Researcher: The target is 4a-hydroxytetrahydrobiopterin dehydratase from Pseudomonadota, possibly just one domain of it.

Target sequence: MPDDNNPIPHWQRQDLPPMLSRRFEFETYSETRRFLDGVAELAEAAQHYPNLSFGKTYVSVTLDADGKKVGPDLVALAQQIDSLVAGTP

Starting antibody Fv: VH: EVQLVESGGGLVQPGGSLRLSCAASGFTVSKYFIHWVRQAPGKGLEWVASIQRRYNIRYYADSVKGRFTISADTSKNTAYLQMNSLRAEDTAVYYCARAWDDDSPFSIGVLGYWGQGTLVTVSS VL: DIQMTQSPSSLSASVGDRVTITCRASQDIDDEVAWYQQKPGKAPKLLIYSDTTLYSGVPSRFSGSRSGTDFTLTISSLQPEDFATYYCQQHDVDTGITTFGQGTKVEIK

The two are predicted to dock like this:
């Protein structure tokens, strides 16, 4: 049974340096800013602050593992960030 | 009312360091883009650095990259510019400024609120 | 990087004159332009944002316009308090880089 049970299938994983990244696309700047605000709230709660790049209709999110391997805490944060755009594949 | 007050300027020798402060009142510093803009005597305005603390975003002009660090302390409602490896061409009045309105991508760079500036002189 | 080239560098004018200052972007930009007024020894003040929109409290004699890569600030009838230096400014949202024109000094003739 090929069990590709990847909880964050839209994120790119890199091992050197260890990080997760994903680009999010939006139709409007309002949606983009609501997403940014949501990420900021999650980051504060997790005490892990993503590197963010954004434009009018996109946000690029990078979760740096700070020299450690990508672990469950970072994956959980990525899942929470994905939930900010729930219902939008 | 929105206010920004710069401090920490002074006379420093080349290669030295200074830390500038931008004390904010009337708004939460971490919620807005805060900018440092400098003006050499008799010259025009030059953007130096920007921070959005809440988003963990920082931008630097090429002329200061690697030498200056922008930061913000939310508990003190204050932004900072740490200036290292200072050069004579860094001599300027340094202003901090806040975006007029943070609702539009273009307005985050539109500087509606300015401090009165602090003078940095880099001289032997 | 985008450069903003401002012209003229200085001008002399009399009260009542129509004054036009032009700022040219080095390439096409989606970004909007702001205009600032600065008097000696003072911080700049925002006049116009989004190319054409007057900031709160700015007199209606100030106007802005855009044509392609050319951005224009116009003072329809110069007043004594308008003798100052004017700067255009562009902020690139995608790079975070902010660029000012070199300034235009408006002096009493």
């Amino acid at each position: 049974m090929p069990d590709d049970n990847n909880p964050i299938p839209h994120w790119q994983r890199q091992d050197l340096p260890p990080m997760l990244s994903r680009r999010f696309e939006f139709e409007t700047y309002s949606e983009t800013r609501r997403f940014l605000d949501g990420v900021a709230e999650l980051a504060e709660a997790a005490q892990h602050y993503p590197n963010l790049s954004f434009g009018k209709t996109y946000v690029s999110v990078t979760l740096d593992a700070d020299g450690k391997k990508v672990g469950p805490d970072l994956v959980a944060l990525a899942q929470q960030i994905d939930s900010l755009v729930a219902g939008t594949p | 009312e929105v206010q920004l007050v710069e401090s920490g300027g002074g006379l420093v020798q080349p290669g030295g360091s200074l830390r500038l402060s931008c004390a904010a009142s009337g708004f939460t510093v971490s919620k807005y883009f805060i900018h440092w803009v400098r003006q050499a005597p008799g010259k025009g305005l030059e953007w130096v650095a920007s921070i959005q603390r809440r988003y963990n975003i920082r931008y630097y002009a090429d002329s200061v990259k690697g030498r200056f660090t922008i930061s913000a302390d939310t508990s003190k409602n204050t932004a900072y510019l740490q200036m290292n490896s200072l050069r004579a061409e860094d001599t300027a009045v340094y202003y901090c400024a806040r975006a007029w309105d943070d609702d539009s991508p273009f307005s985050i760079g539109v500087l509606g609120y300015w401090g009165q500036g602090t003078l940095v002189t880099v001289s032997s | 990087d985008i450069q903003m080239t401002q012209s003229p560098s200085s001008l002399s004018a009399s009260v009542g004159d129509r004054v036009t200052i032009t700022c040219r972007a080095s390439q096409d930009i989606d970004d909007e332009v702001a205009w600032y007024q600065q008097k000696p020894g003072k911080a700049p003040k925002l006049l116009i944002y989004s190319d054409t929109t007057l900031y709160s409290g700015v007199p209606s004699r100030f106007s802005g316009s855009r044509s392609g890569t050319d951005f224009t600030l116009t003072i329809s009838s110069l007043q004594p308090e308008d003798f100052a230096t004017y700067y255009c400014q562009q902020h690139d949202v995608d790079t975070g880089i902010t660029t000012f024109g070199q300034g235009t000094k408006v002096e009493i003739k």

Where is the site?

Modeller: It spans helical residues including Tyr29, Arg33, Asp37 and Ala40, strand residues including Leu52 and Phe54, and nearby loops. The structures and binding effects I describe may be plausible, but all are computed, not measured. HC and LC mark the binder's heavy and light chains, each numbered sequentially, and unprefixed residues are the target's.

Researcher: Does HC F33D/Y55N help, hurt or make no difference?

Modeller: It is predicted to hurt, so the starting design remains the baseline. HC Phe33 rests against Phe54, while HC Tyr55 hydrogen-bonds to Arg33 and Asp37 and lies against Arg33, Leu36 and Ala40. The mutant cannot be placed reliably. Losing aromatic surface may be the cause, but I can't separate the mutations.

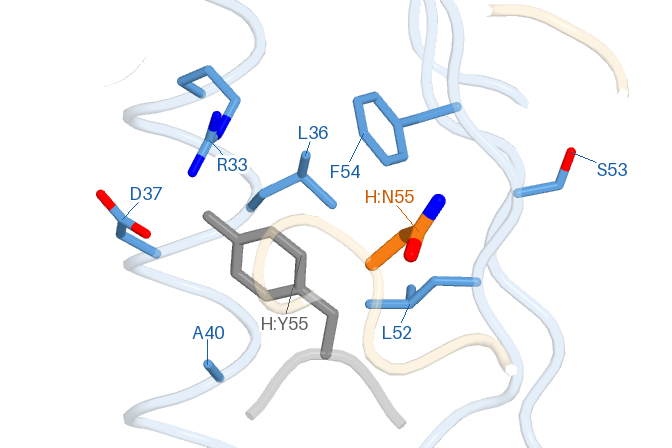
HC Y55N is overlaid on the baseline pose, with the old side chain gray, the new one orange, and target residues including Arg33 and Asp37 blue. Dashes in these pictures mark polar contacts in a single prediction; the text goes by what most predictions agree on, which may be fewer bonds.

Researcher: Any binding benefit from HC K31R/W100F?

Modeller: Yes, a predicted benefit, and both mutations join the baseline. One keeps a positive charge and the other shrinks an aromatic side chain. Neither position touches the target consistently before or after, so contacts don't explain the gain.

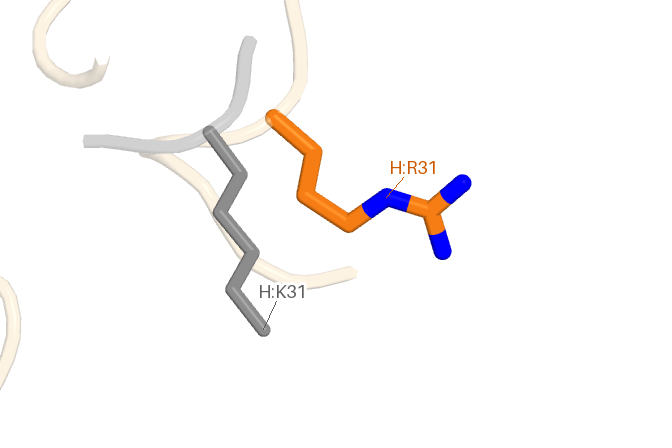
HC K31R is shown, with no target residue near enough to draw.

Researcher: What is the impact of HC N56Y/D103T on binding strength?

Modeller: Predicted strength is about the same, and the baseline stays. HC Asn56 leans on Tyr49, and tyrosine keeps that contact while adding a hydrogen bond to Glu44. HC position 103 only grazes Tyr29 either way. HC Ile108 also settles against Phe54, yet the added contacts bring no clear advantage.

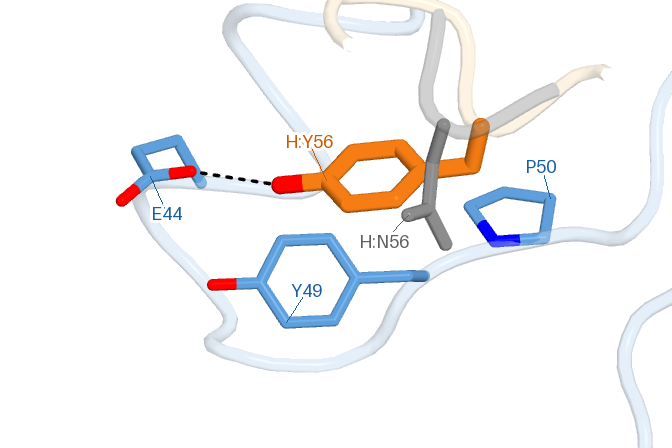
HC N56Y is shown with Glu44, Tyr49 and Pro50.

Researcher: Would HC Y55E/F106N be a stronger or a weaker candidate?

Modeller: Much weaker, by prediction, so it is dropped. HC Tyr55 hydrogen-bonds to Arg33 and Asp37, and HC Phe106 lies against Lys56, but the mutant has no dependable pose. Both rings are gone, and glutamate may also be repelled by Asp37.

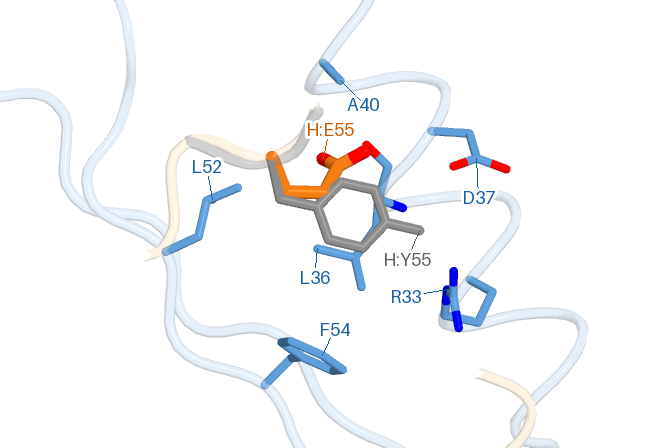
HC Y55E is overlaid on the baseline pose near Arg33, Leu36 and Asp37.

Researcher: Can HC D102Y be regarded as beneficial?

Modeller: No, it is modelled as detrimental and isn't kept. HC Asp102, in CDR-H3, holds Arg33 through a salt bridge and a backbone hydrogen bond. The bulky, uncharged tyrosine makes no lasting contact. That alone doesn't tell us whether the cost comes from removing aspartate or from introducing tyrosine.

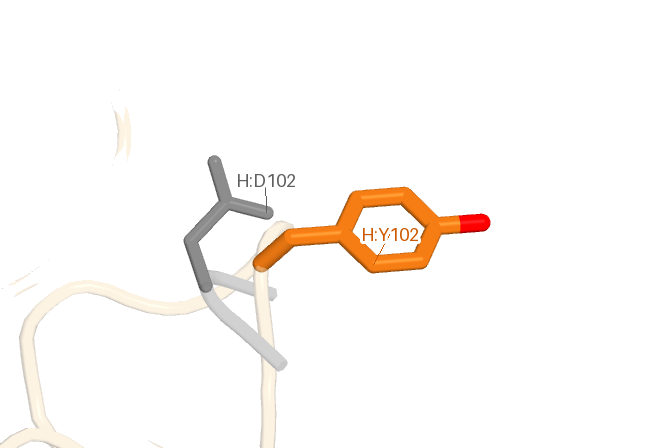
HC D102Y is shown with the old binder overlaid on the new pose and no target residue close enough to draw.

Researcher: How do you rate HC Y55M/LC D94T?

Modeller: It hurts predicted binding badly, and the baseline stands. Methionine is hydrophobic, but lacks the ring and hydroxyl that HC Tyr55 presents to Arg33, Leu36 and Asp37. LC Asp94 only brushes Phe54 and Tyr58. With no trustworthy pose for the mutant, I suspect the tyrosine loss but can't isolate it.

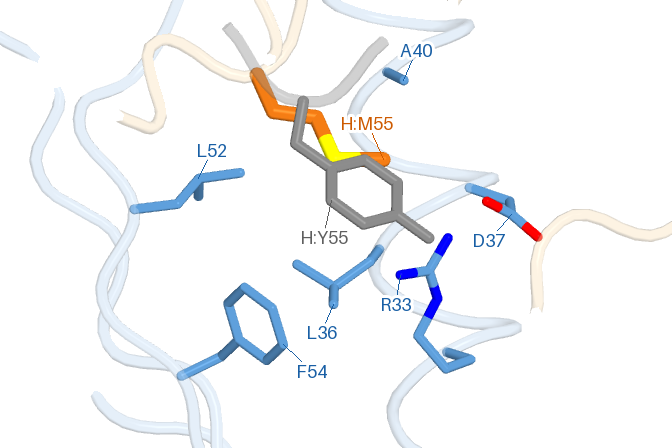
HC Y55M is shown with Arg33, Leu36, Asp37 and Ala40.

Researcher: Is there any benefit from LC V93S?

Modeller: None. It's a predicted liability and is left out. LC Val93, in CDR-L3, sits against Gly55, whereas serine finds no regular partner. The pose moves: HC Phe33 leaves Phe54 and HC Tyr55 leaves Arg33, while HC Arg53 meets Tyr49 and HC Pro105 meets Arg33 and Leu36. A nonpolar side chain probably suits this target loop better than a small polar one.

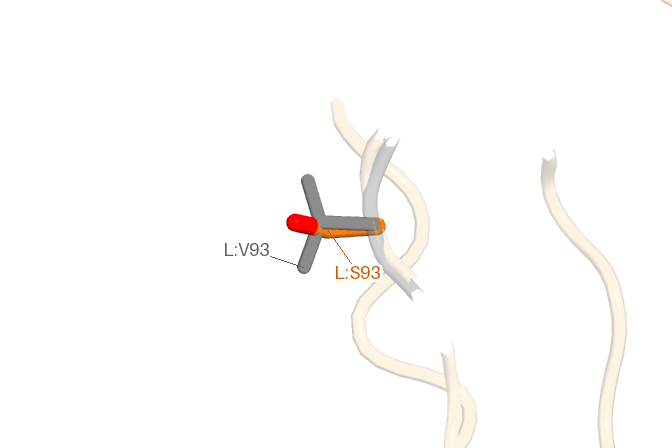
LC V93S is shown with the old binder overlaid on the new pose and no target residue within drawing range.

Researcher: How does HC Y55D affect binding strength?

Modeller: Computed strength falls sharply, so we keep the baseline. The mutant has no reliable placement, and this time the CDR-H2 tyrosine is the only change. Aspartate is probably too short to reproduce its fit against Arg33, Leu36 and Asp37, and would bring a like charge near Asp37.

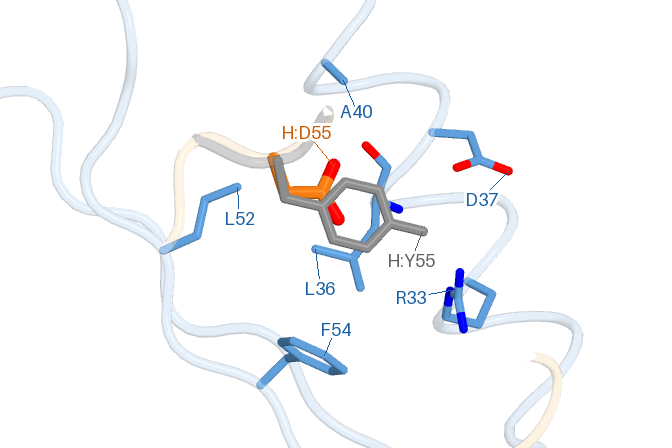
HC Y55D is overlaid on the baseline pose beside Arg33, Leu36 and Asp37.

Researcher: Is HC F33H/LC V93Q a stronger or a weaker candidate?

Modeller: Weaker, the prediction suggests, and it is set aside. HC Phe33 touches Phe54 and LC Val93 touches Gly55, but their more polar replacements hold neither. As the binder shifts, HC Tyr55 gives up Arg33 and gains Ala40, while HC Asp103 and HC Pro105 reach Arg33. Either mutation could be responsible.

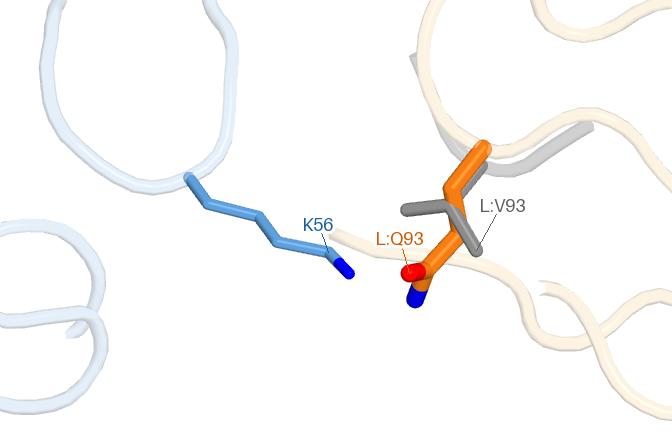
LC V93Q is shown near Lys56, with the old binder overlaid on the new pose.

Researcher: Is HC S30G/LC V93I beneficial for engaging the target?

Modeller: Yes, it is predicted to be, and both mutations enter the baseline. Where LC Val93 meets only Gly55, isoleucine also reaches Tyr29, Phe54 and Lys56. Its extra carbon plausibly fills that nonpolar space better. HC position 30 has no persistent contact as serine or glycine, though it may still contribute.

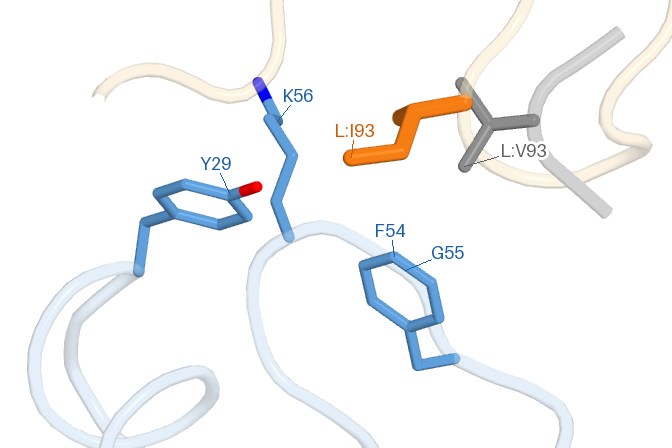
LC V93I is shown with Tyr29, Phe54, Gly55 and Lys56.

Researcher: Rate HC N56W/I57H: helpful, harmful or neutral?

Modeller: Very harmful in the model, so neither is kept. In this baseline HC Asn56 hydrogen-bonds to the Pro50 backbone, and HC Ile57 nestles against Leu52 and Phe54. The mutant's pose is uncertain. Tryptophan may be too bulky, or histidine too polar for that hydrophobic strand.

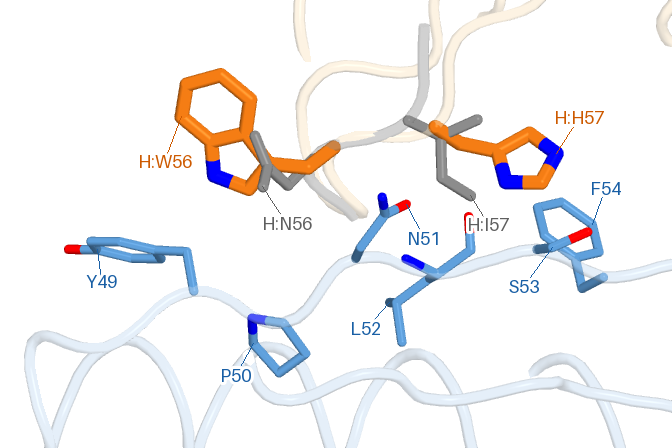
HC N56W/I57H is shown with the target stretch from Tyr49 to Phe54.

Researcher: Does HC D102E/I108P offer any benefit?

Modeller: None. It's a large predicted liability and is discarded. HC Asp102 pairs with Arg33, and HC Ile108 skims Tyr29, Arg33 and Phe54, but the mutant finds no convincing pose. Glutamate keeps the charge with a longer reach, while proline restricts the backbone. Either might distort CDR-H3.

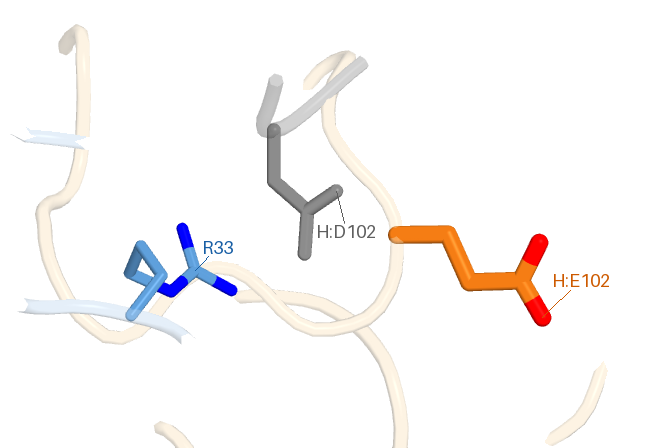
HC D102E is overlaid on the baseline pose beside Arg33.

Researcher: What does HC I57V/I108K do to binding strength?

Modeller: It is expected to decrease, and the baseline holds. HC Val57 retains isoleucine's contacts with Leu52 and Phe54, and HC Lys108 presses on Phe54, which its predecessor only grazes. Elsewhere, HC Tyr55 stops lying against Arg33, and the salt bridges from HC Asp102 to Arg33 and LC Asp30 to Lys56 disappear. A new positive charge near Arg33 may be unfavorable, though the smaller valine could matter too.

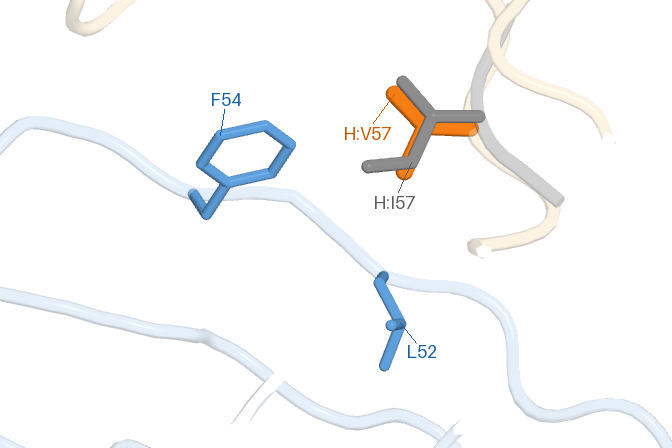
HC I57V is shown with Leu52 and Phe54.

Researcher: Would HC Y55K/LC D94V bind more strongly or more weakly?

Modeller: Far more weakly, as modelled, so it goes no further. HC Tyr55 engages Arg33, Leu36 and Asp37, while LC Asp94 has only glancing contacts around Lys56. The mutant can't be positioned with confidence. Acidic, neutral and basic replacements for this tyrosine all fare poorly, mostly in paired mutations, which suggests the ring or its hydroxyl matters.

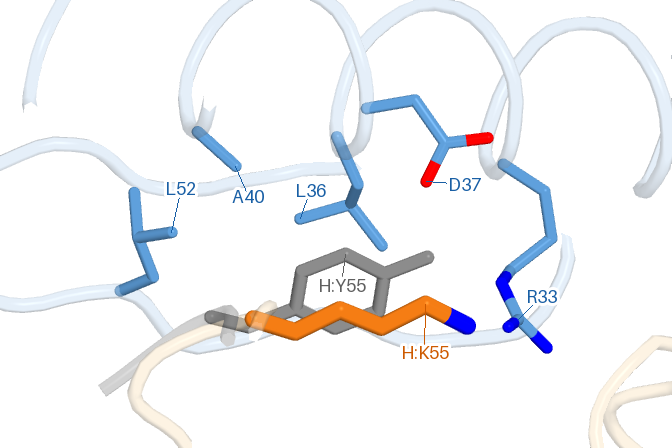
HC Y55K is overlaid on the baseline pose near Arg33, Leu36 and Asp37.

Researcher: Can HC I108A be considered beneficial?

Modeller: No, it is predicted to be detrimental, and isoleucine stays. Its light contacts with Tyr29, Arg33 and Phe54 fade with alanine. They seem too slight to explain much, so its bulk may also support the loop.

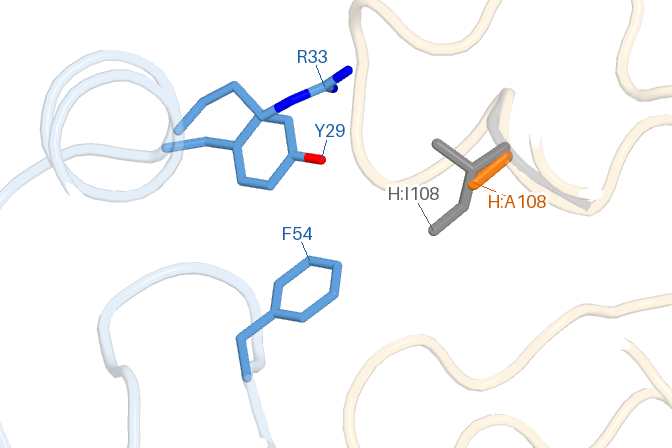
HC I108A is shown with Tyr29, Arg33 and Phe54.

Researcher: Does HC D102R help, hurt or change nothing?

Modeller: It is predicted to help greatly and joins the baseline. Reversing the charge removes this position's salt bridge and backbone hydrogen bond to Arg33, and the arginine has no stable target contact of its own. The binder moves: HC Arg54 swaps its salt bridge from Asp37 to Glu44 and meets Tyr49, HC Tyr55 reaches Ala43 and loses its hydrogen bond to Arg33, and HC Phe33 leaves Phe54. I infer that arginine favors a better overall arrangement. Simply breaking the salt bridge isn't enough, since HC D102Y does that too.

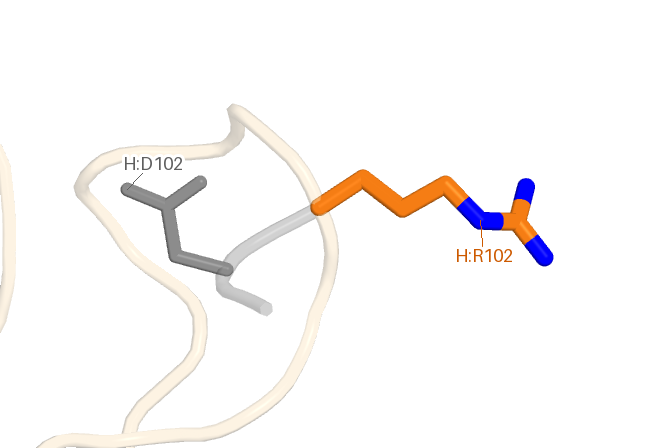
HC D102R is shown with the old binder overlaid on the new pose and no target residue near enough to draw.

Researcher: Which design is best overall?

Modeller: The one carrying HC S30G/K31R/W100F/D102R and LC V93I. It is predicted to bind far better than the start, with a confidently modelled interface.

Final sequence: VH: EVQLVESGGGLVQPGGSLRLSCAASGFTVGRYFIHWVRQAPGKGLEWVASIQRRYNIRYYADSVKGRFTISADTSKNTAYLQMNSLRAEDTAVYYCARAFDRDSPFSIGVLGYWGQGTLVTVSS VL: DIQMTQSPSSLSASVGDRVTITCRASQDIDDEVAWYQQKPGKAPKLLIYSDTTLYSGVPSRFSGSRSGTDFTLTISSLQPEDFATYYCQQHDIDTGITTFGQGTKVEIK

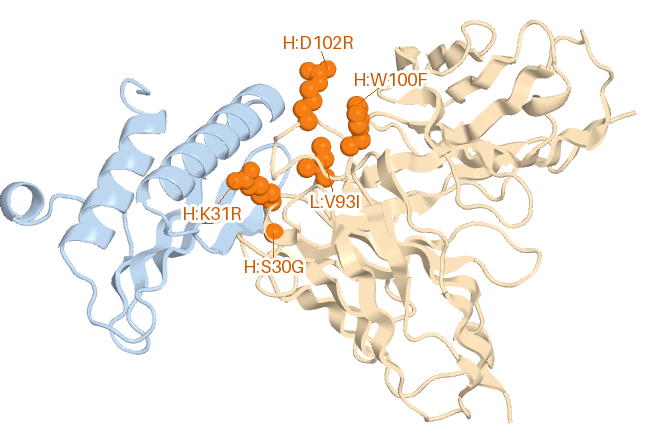
The final complex is shown with the target pale blue, the binder pale orange, and side chains that differ from the start as orange spheres.

Researcher: What does this target want from a binder?

Modeller: The predictions favor aromatic and branched nonpolar side chains around Leu52 and Phe54. HC Ile57 and HC Phe106 cover both, with the latter also reaching Leu36 and Ala40. HC Tyr55 now lies among Ala40, Ala43, Tyr49, Pro50 and Leu52, its backbone hydrogen-bonded to that of Leu52. LC Ile93 fits against Tyr29 and the stretch from Phe54 to Lys56.

Around that core, they favor complementary charges and hydrogen bonds. HC Arg54 pairs with Glu44. Arg33 takes a salt bridge from HC Asp101 and hydrogen bonds from HC Ser104 and HC Ser107. Lys56 pairs with LC Asp30 and LC Asp31, while LC Asp94 bonds to its backbone. Arginine is preferred at HC position 102, apparently for an indirect effect on the pose.

They argue against replacing HC Tyr55, making LC position 93 polar, trimming HC Ile108 to alanine or putting tyrosine at HC position 102. Histidine at HC position 57 and proline or lysine at HC position 108 also look risky, though that evidence comes only from paired mutations.